Biochemist: The target is the N-terminal domain-containing protein of the transcription regulator TrmB, and the binder is a 77-residue minibinder. Every structure and every outcome we discuss is a computer prediction; nothing here has been measured at the bench.
Target sequence: MKELSNRQRAVELLQKLGLKEYEAKCFVALWRLPKGTAKEISETSDVPRTRVYDAIQVLEAKGFVEVQHSNPQQFRAVSVDEAAETLRQKYESRTETLIEAIEDIEPAASDADEEVTHEVWSLSGGSAIANRTQQLIDSANQEIIFVVAREDALTEELLEYLRTVQQTGISILIGAVDEPLRSRVQNELPDVRTFVSGLEWLNGSPPNQSDEVTISLLLLVDQNTILVSSIHEKNNNESEKERAVFGRGFDNGLVVIVRRLMATGLQSTDDS
Starting binder sequence: GQVVETFEQGDDLVALFFDDDDGDGFFMFLRYNLKTKKPQLLFFDDVDDFIDFLEEQDDLRDNPIFRRFLRQVRRLR

Backbone model:
């Protein structure tokens, strides 16, 4: 039962990584065999035998299958680690080629320096939001105030960036919505000032909040840049939607409101 | 496009935001009371839910910035 579910999941993931359905089914079948003729692959994968040779040719060309030249021919999947590394190298190479192509594109002329101070933008997707969060932390010149509401917002990558930035002399203050989370942050970042935030609504619904979306983190950089992220859980496909609002400018109205909100949380934990 | 409005109403600081991306809308309501320290931060991905929520905010109904923003959101339907 669990093995069948894992096979279906592997086929689906391989398709997301660029294999066609029959190619993915043949590849998964070969991990089970682990060596077989086209007939045996057809029987194990439920791929029609007339289509197995074409699927195997694609897998061989991609470096996922090796061929023993016997009569009849036998095929074997490379190891999972080797296949995974081949996939990683392929996508890294594509990304490098894309970056090179983009760097040759001349940006449109603009007066962006004058117009940047009051922008508010939105961002969707957990990876994109994590990347933006790291960029903002890495760009800080004076201080970072960071409030986390969820343990999964504290990735090892984020913690490593915070350790690195702290060593440059940047002031870092991290609030957590509860004591267990604060204690974990303090253990990972011993030299960073931490507190339990006075923002109880980040940990759950105050009685007057409507239906909600869980806030994941609040970030304020250099008193002039904010990021606020949320996660919206939908039961229909089990994917969480993560959304964020990013704002820049000391006098930007959204930045002003978030800055005051975070200062209130600090006062509830400090005596100053 | 993106629209943001911020204003004060009594002791409340209010921010309203939407980003209309080809029917995949993204909406935010932020309200913070300076006296009670009571925050309200909500995100929506459905314009009708956002409009229903905004129309329930009785004390904001007569604020001209709020009314302008609500008119813009209603045009997204």
């Amino acid at each position: 039962m669990k093995e069948l579910s894992n096979r279906q999941r592997a086929v689906e993931l391989l398709q997301k990584l660029g294999l066609k359905e029959y190619e993915a089914k043949c590849f998964v079948a070969l991990w089970r065999l682990p060596k077989g003729t086209a007939k045996e692959i057809s029987e194990t994968s439920d791929v029609p035998r007339t289509r197995v040779y074409d699927a195997i040719q694609v897998l061989e060309a991609k470096g996922f299958v090796e061929v023993q030249h016997s009569n009849p021919q036998q095929f074997r999947a490379v190891s999972v680690d080797e296949a995974a590394e081949t996939l990683r190298q392929k996508y890294e190479s594509r990304t490098e080629t894309l970056i090179e192509a983009i760097e040759d594109i001349e940006p449109a002329a603009s007066d962006a320096d004058e117009e940047v101070t009051h922008e508010v933008w939105s961002l969707s997707g957990g990876s994109a939001i994590a990347n933006r969060t790291q960029q903002l932390i890495d760009s800080a010149n004076q201080e970072i105030i960071f409030v986390v509401a969820r343990e999964d917002a504290l990735t090892e990558e984020l913690l490593e960036y915070l350790r690195t930035v702290q060593q440059t002399g940047i002031s870092i203050l991290i609030g957590a919505v509860d004591e267990p989370l604060r204690s974990r942050v303090q253990n990972e970042l011993p030299d960073v000032r931490t507190f339990v935030s006075g923002l109880e609504w980040l940990n759950g619904s105050p009685p007057n909040q409507s239906d909600e979306v869980t806030i994941s983190l609040l970030l304020l950089v250099d008193q002039n840049t904010i990021l606020v992220s949320s996660i919206h859980e939908k039961n229909n496909n089990e994917s969480e939607k993560e959304r964020a609002v990013f704002g820049r400018g000391f006098d930007n109205g959204l930045v002003v409101i978030v800055r005051r909100l975070m200062a209130t949380g600090l006062q509830s934990t400090d005596d100053s | 496009g993106q629209v943001v409005e911020t204003f004060e109403q009594g002791d409340d600081l209010v921010a309203l935001f939407f980003d209309d991306d080809d029917g995949d809308g993204f909406f935010m309501f932020l309200r913070y009371n300076l006296k009670t320290k009571k925050p309200q931060l909500l995100f929506f991905d459905d314009v009708d839910d956002f409009i229903d929520f905004l129309e329930e905010q009785d004390d904001l109904r007569d604020n001209p910035i709020f009314r302008r923003f609500l008119r813009q959101v209603r045009r997204l339907r």

Biochemist: Take p.Asp45Arg first, in the binder's loop after strand 4. What does it do?

Structural biologist: Computed binding goes up by a large margin, so Arg45 is carried forward. Asp45 forms a salt bridge with the target's Lys234. Arg45 gives that up, lies against the target's His232 and Arg243, and hydrogen-bonds through its side chain to the backbone of Lys241. The binder's Asp19 also gains a salt bridge with Arg243. Arg45 does sit near the like charge of Arg243, so the gain probably comes from the longer side chain's wider contact rather than from charge pairing of its own.

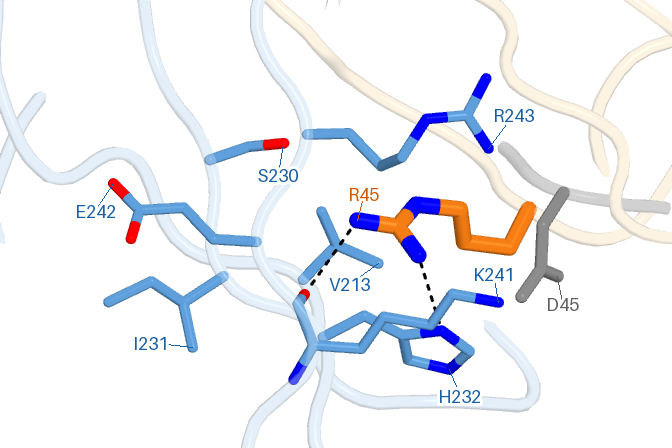
Close-up of p.Asp45Arg, with the old side chain in gray, the new one in orange and target residues, including His232, Lys241 and Arg243, in blue. In every panel, a dashed line is a polar contact in that particular model; some don't hold up in repeat predictions, and the text doesn't count them.

Biochemist: Next, p.Gly25Lys on strand 3 together with p.Pro39Glu on strand 4.

Structural biologist: This pair is a far poorer predicted binder, and the current lead stays as it was. Gly25 only grazes the target's Arg243, while Pro39 sits against Trp201 and Leu261. With both substitutions, the model no longer places either side chain with confidence. A charged glutamate likely suits that nonpolar patch badly, but the variant can't separate its effect from that of Lys25.

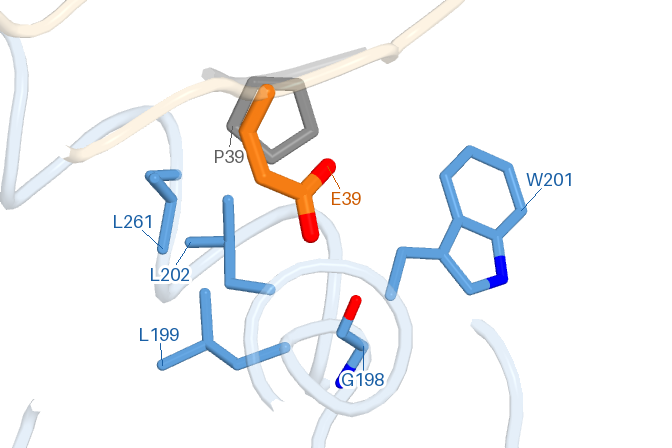
Close-up of p.Pro39Glu near the target's Trp201 and Leu261.

Biochemist: What about p.Phe26Tyr on strand 3, with p.Asp46Glu in the loop after strand 4?

Structural biologist: Predicted affinity is much lower, so neither is kept. Phe26 lies across the target's Ser122, Arg243, Ala244 and Val245, whereas Asp46 has no lasting contact. In the variant, neither new side chain has a dependable position. Tyrosine keeps the aromatic ring but adds a polar hydroxyl, which may be unwelcome here. That remains a suspicion, since Glu46 came along too.

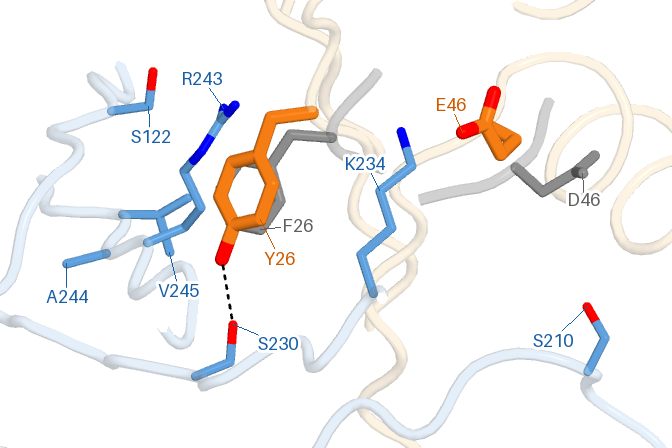
Close-up of p.Phe26Tyr and p.Asp46Glu, with target residues including Ser122, Arg243, Ala244 and Val245.

Biochemist: Now p.Met28Phe on strand 3 and p.Phe44Tyr on strand 4.

Structural biologist: Together they are computed to be strongly unfavorable, and the lead is unchanged. Met28 touches the target's Leu254; Phe28 keeps that contact and adds Val245. Phe44 rests on Gln209, while Tyr44 makes only light contact with Pro207 and Gln209. Nearby, the binder's Phe43 trades Val245 for Val213. These modest shifts don't explain so large a drop, and neither substitution can be singled out.

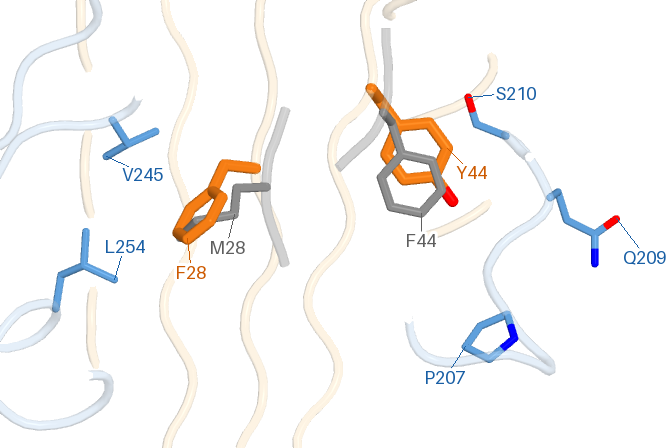
Close-up of p.Met28Phe and p.Phe44Tyr, with target residues including Pro207, Gln209, Val245 and Leu254.

Biochemist: Then p.Ala15Asp on strand 2, paired with p.Leu42Ile on strand 4.

Structural biologist: Computed binding goes down sharply, and both are dropped. Ala15 is a small residue skimming the target's Leu254 and Ile257; Leu42 sits on Pro206. Neither replacement gets a reliable placement. Putting a negative charge beside leucine and isoleucine is a plausible cause, though the change at 42 may contribute.

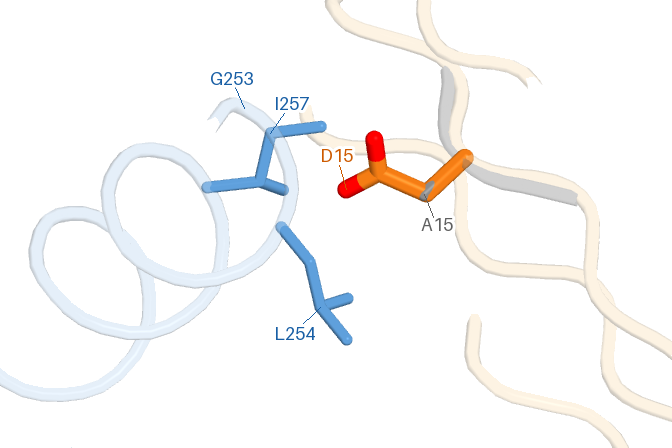
Close-up of p.Ala15Asp, laid onto the earlier design's pose, beside the target's Gly253, Leu254 and Ile257.

Biochemist: Consider p.Phe26Met on strand 3 with p.Leu34Arg in the loop that follows.

Structural biologist: It is a much poorer predicted binder, so the lead keeps Phe26 and Leu34. Phe26 still covers Ser122, Arg243, Ala244 and Val245 of the target, and Leu34 leans on Arg260. Both contacts become uncertain in the variant. One possible reason is that Arg34 brings a positive charge towards the target's own Arg260, but the loss of the ring at 26 could matter as much.

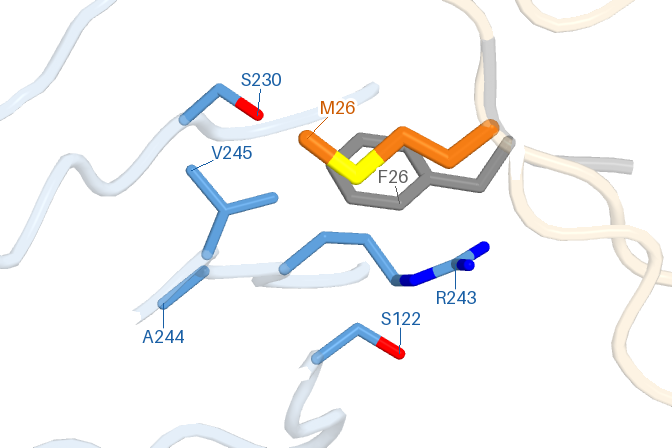
Close-up of p.Phe26Met, with target residues including Ser122, Arg243, Ala244 and Val245.

Biochemist: How do p.Gln2Thr on strand 1 and p.Lys37Arg on strand 4 fare?

Structural biologist: Predicted affinity is plainly higher, and both join the current lead. Gln2 lies on the target's Trp121 and hydrogen-bonds to Ser122; Thr2 instead hydrogen-bonds through its side chain to the backbone of Val120. Lys37 brushes Thr264, and Arg37 brushes both Thr264 and Gln267. Elsewhere, the binder's Thr6 gains Ile257, and Phe43 gains Val213 but loses a backbone hydrogen bond to Gln209. Gains and losses are mixed, so the contacts don't show which substitution helps.

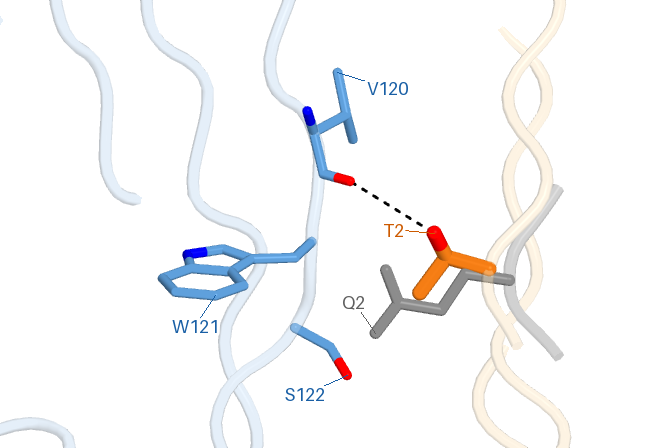
Close-up of p.Gln2Thr near the target's Val120, Trp121 and Ser122.

Biochemist: Here is a single substitution on strand 2: p.Phe17Ile.

Structural biologist: It is computed to be highly unfavorable, and Phe17 stays. That phenylalanine sits between the target's Val120 and Val245, and the model finds no trustworthy position for isoleucine there. Isoleucine is also hydrophobic, so greasiness alone seems insufficient; the larger aromatic ring is probably what the site needs. With nothing else altered, the drop belongs to this position.

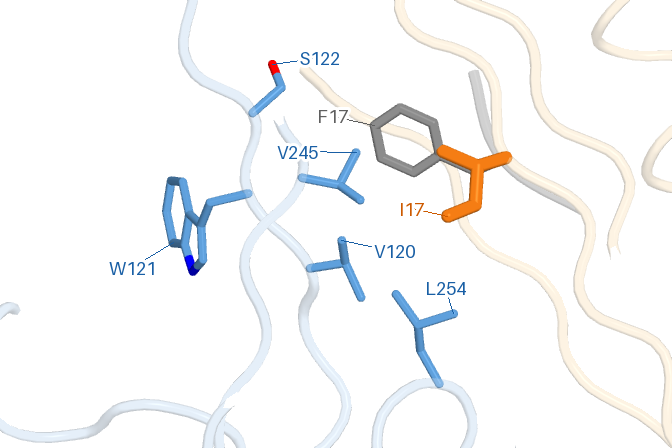
Close-up of p.Phe17Ile, with target residues including Val120 and Val245.

Biochemist: And p.Phe17Asp, combined with p.Leu13Met on the same strand?

Structural biologist: Computed binding falls steeply again, and the lead holds. Leu13 rests on the target's Ile257, and Phe17 on Val120 and Val245; both placements become unreliable. Aspartate brings charge to a spot lined by valines, which likely hurts. How much Met13 adds is unknown.

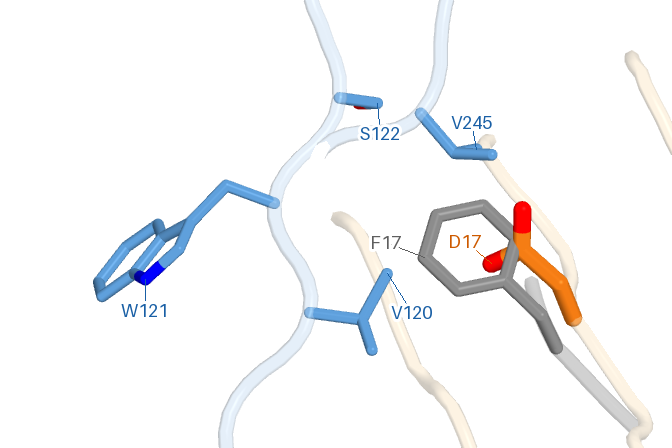
Close-up of p.Phe17Asp, with target residues including Val120 and Val245.

Biochemist: Next come p.Val4Phe on strand 1 and p.Leu42Phe on strand 4.

Structural biologist: The pair is a clearly better predicted binder and becomes the current lead. Val4 touches the target's Val120; Phe4 also reaches Gly253 and Leu254. Leu42 has no steady partner in the lead it replaces, whereas Phe42 covers Gly204, Ser205 and Pro206. Some hydrogen bonds shift too: Thr2 and Arg45 lose theirs to the target's backbone, while the binder's Asp49 gains one to the backbone of Ser210. The added aromatic surface probably outweighs those losses, though the two substitutions can't be ranked.

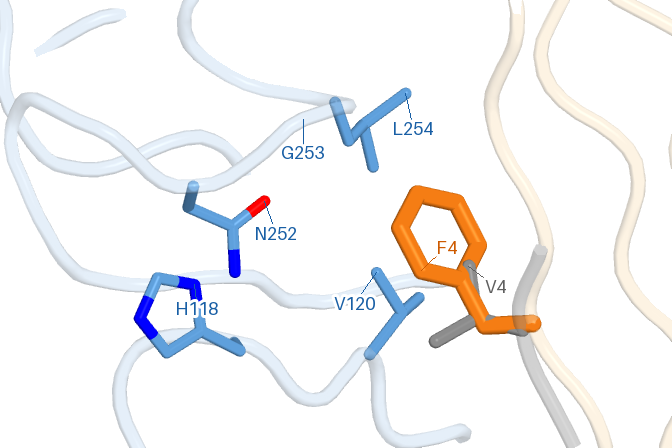
Close-up of p.Val4Phe, with target residues including Val120, Gly253 and Leu254.

Biochemist: With Phe42 now in the lead, what does p.Phe42Val do on its own?

Structural biologist: Predicted affinity is plainly lower, so Phe42 stays. Valine still meets the target's Pro206 but no longer reaches Gly204 or Ser205. The smaller side chain likely covers too little of this loop, and here the effect is isolated.

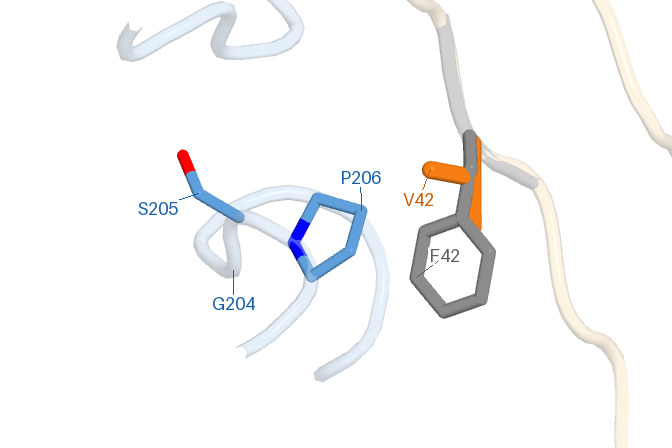
Close-up of p.Phe42Val at the target's Gly204, Ser205 and Pro206.

Biochemist: Try p.Phe42Leu, then, with p.Leu34His in the loop after strand 3.

Structural biologist: This is a far poorer predicted binder, and the lead is retained. Leu42, like valine, keeps only Pro206. Position 34 skims the target's Arg260 with either residue. The binder's Phe17 also loses Trp121, and its Phe53 loses Pro206. Reduced aromatic cover is a reasonable partial explanation, but His34 may share the blame.

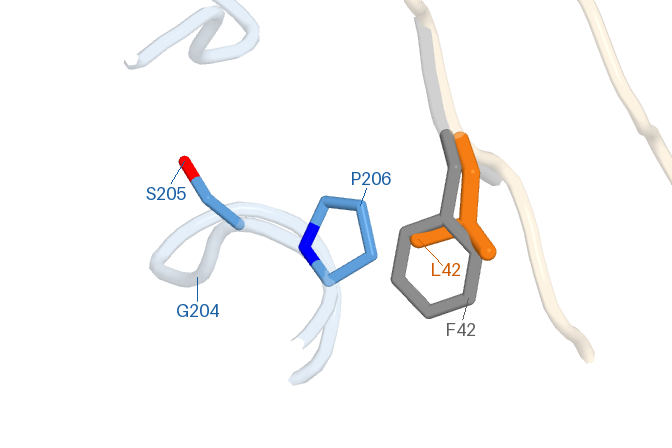
Close-up of p.Phe42Leu at the target's Gly204, Ser205 and Pro206.

Biochemist: What of p.Ala15Ile on strand 2 alongside p.Pro39Tyr on strand 4?

Structural biologist: Computed binding drops heavily, and both are set aside. Ala15 lightly touches the target's Ile257, and Pro39 sits on Trp201 and Leu261. Neither new side chain settles into a clear position. Both are bulkier than the originals, so crowding is possible, at one site or both.

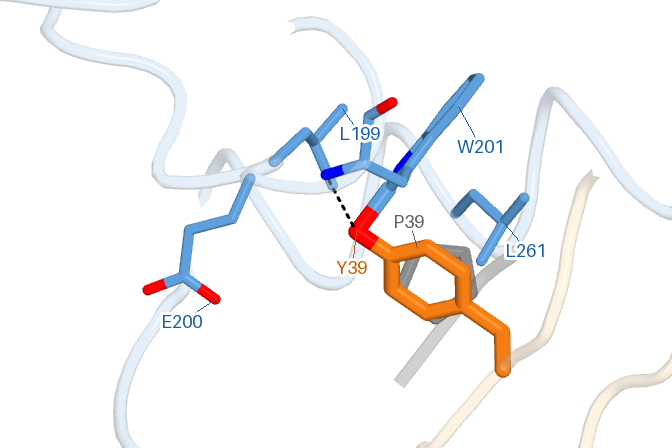
Close-up of p.Pro39Tyr, with target residues including Trp201 and Leu261.

Biochemist: Now p.Tyr32Phe on strand 3, with p.Phe44His on strand 4.

Structural biologist: The pair is computed to be very unfavorable; Tyr32 and Phe44 remain. Tyr32 lies against the target's Arg260 and Leu261 and hydrogen-bonds to Thr264, while Phe44 rests on Pro206. The model is unsure of both replacements. Phenylalanine lacks the hydroxyl needed for that hydrogen bond, a likely cost, but the more polar His44 could also be responsible.

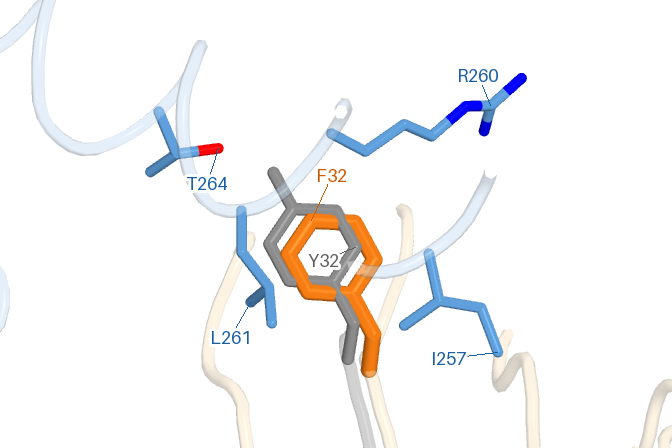
Close-up of p.Tyr32Phe, with target residues including Arg260, Leu261 and Thr264.

Biochemist: And p.Leu30Phe on strand 3 with p.Asp46Asn in the loop?

Structural biologist: Predicted affinity is essentially unchanged, so the lead isn't replaced. Leu30 meets the target's Ile257; Phe30 adds Leu254 and Val258. Asp46 lies near the like charge of Asp211, and Asn46 removes that charge while lightly touching Ser210 and Asp211. Both changes look helpful on paper, yet the contacts don't reveal why no gain follows.

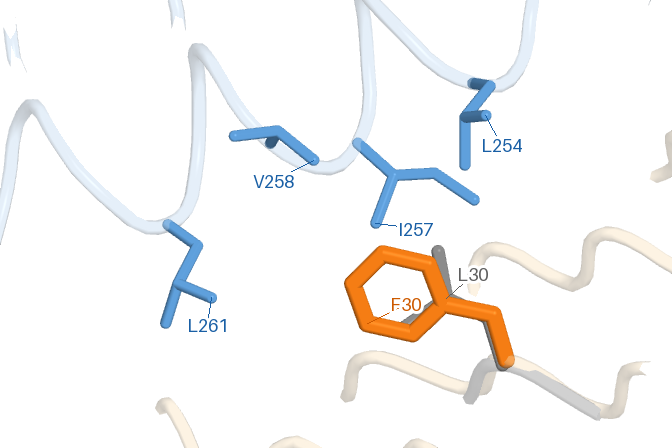
Close-up of p.Leu30Phe beside the target's Leu254, Ile257, Val258 and Leu261.

Biochemist: Which design stands as the overall best?

Structural biologist: It is the one carrying p.Gln2Thr, p.Val4Phe, p.Lys37Arg, p.Leu42Phe and p.Asp45Arg, a far better predicted binder than the starting design.
Final binder sequence: GTVFETFEQGDDLVALFFDDDDGDGFFMFLRYNLKTRKPQLFFFRDVDDFIDFLEEQDDLRDNPIFRRFLRQVRRLR

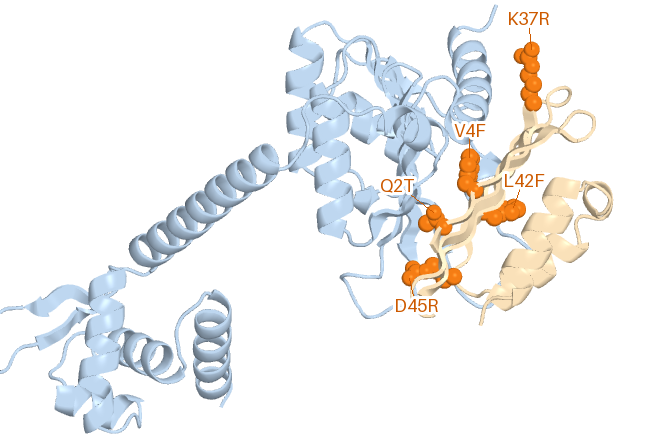
The whole final complex, with the target in pale blue, the binder in pale orange and the side chains that differ from the start as orange spheres.

Biochemist: So what does this target want from a binder?

Structural biologist: The predictions favor an aromatic, mostly nonpolar face with a few well-placed charges. Phe17 is the clearest requirement, against the target's Val120 and Val245: isoleucine alone fails there. Phe42 is the other well-isolated case, since valine covers less of the loop at Gly204 to Pro206. Arg45 is favored on its own evidence, beside His232 and Arg243.

Biochemist: And the positions tested only in pairs?

Structural biologist: Those lessons are more tentative. The predictions favor keeping Phe26 over tyrosine or methionine, Pro39 over glutamate or tyrosine, Phe44 over tyrosine or histidine, and Tyr32 with its hydrogen bond to Thr264. Phe4 appears useful near Gly253 and Leu254. Position 15 seems to want something small and uncharged, while position 30 may accept leucine or phenylalanine against Ile257. Asp19 and Asp24 both form salt bridges with the target's Arg243; they were never varied, so keeping them is simply prudent.

Biochemist: What should be avoided?

Structural biologist: Avoid charge in the nonpolar patches, and smaller side chains where Phe17 and Phe42 sit. Nor should extra contacts be taken as proof of gain: Phe28 and Phe30 each add some, yet neither variant is predicted to bind better.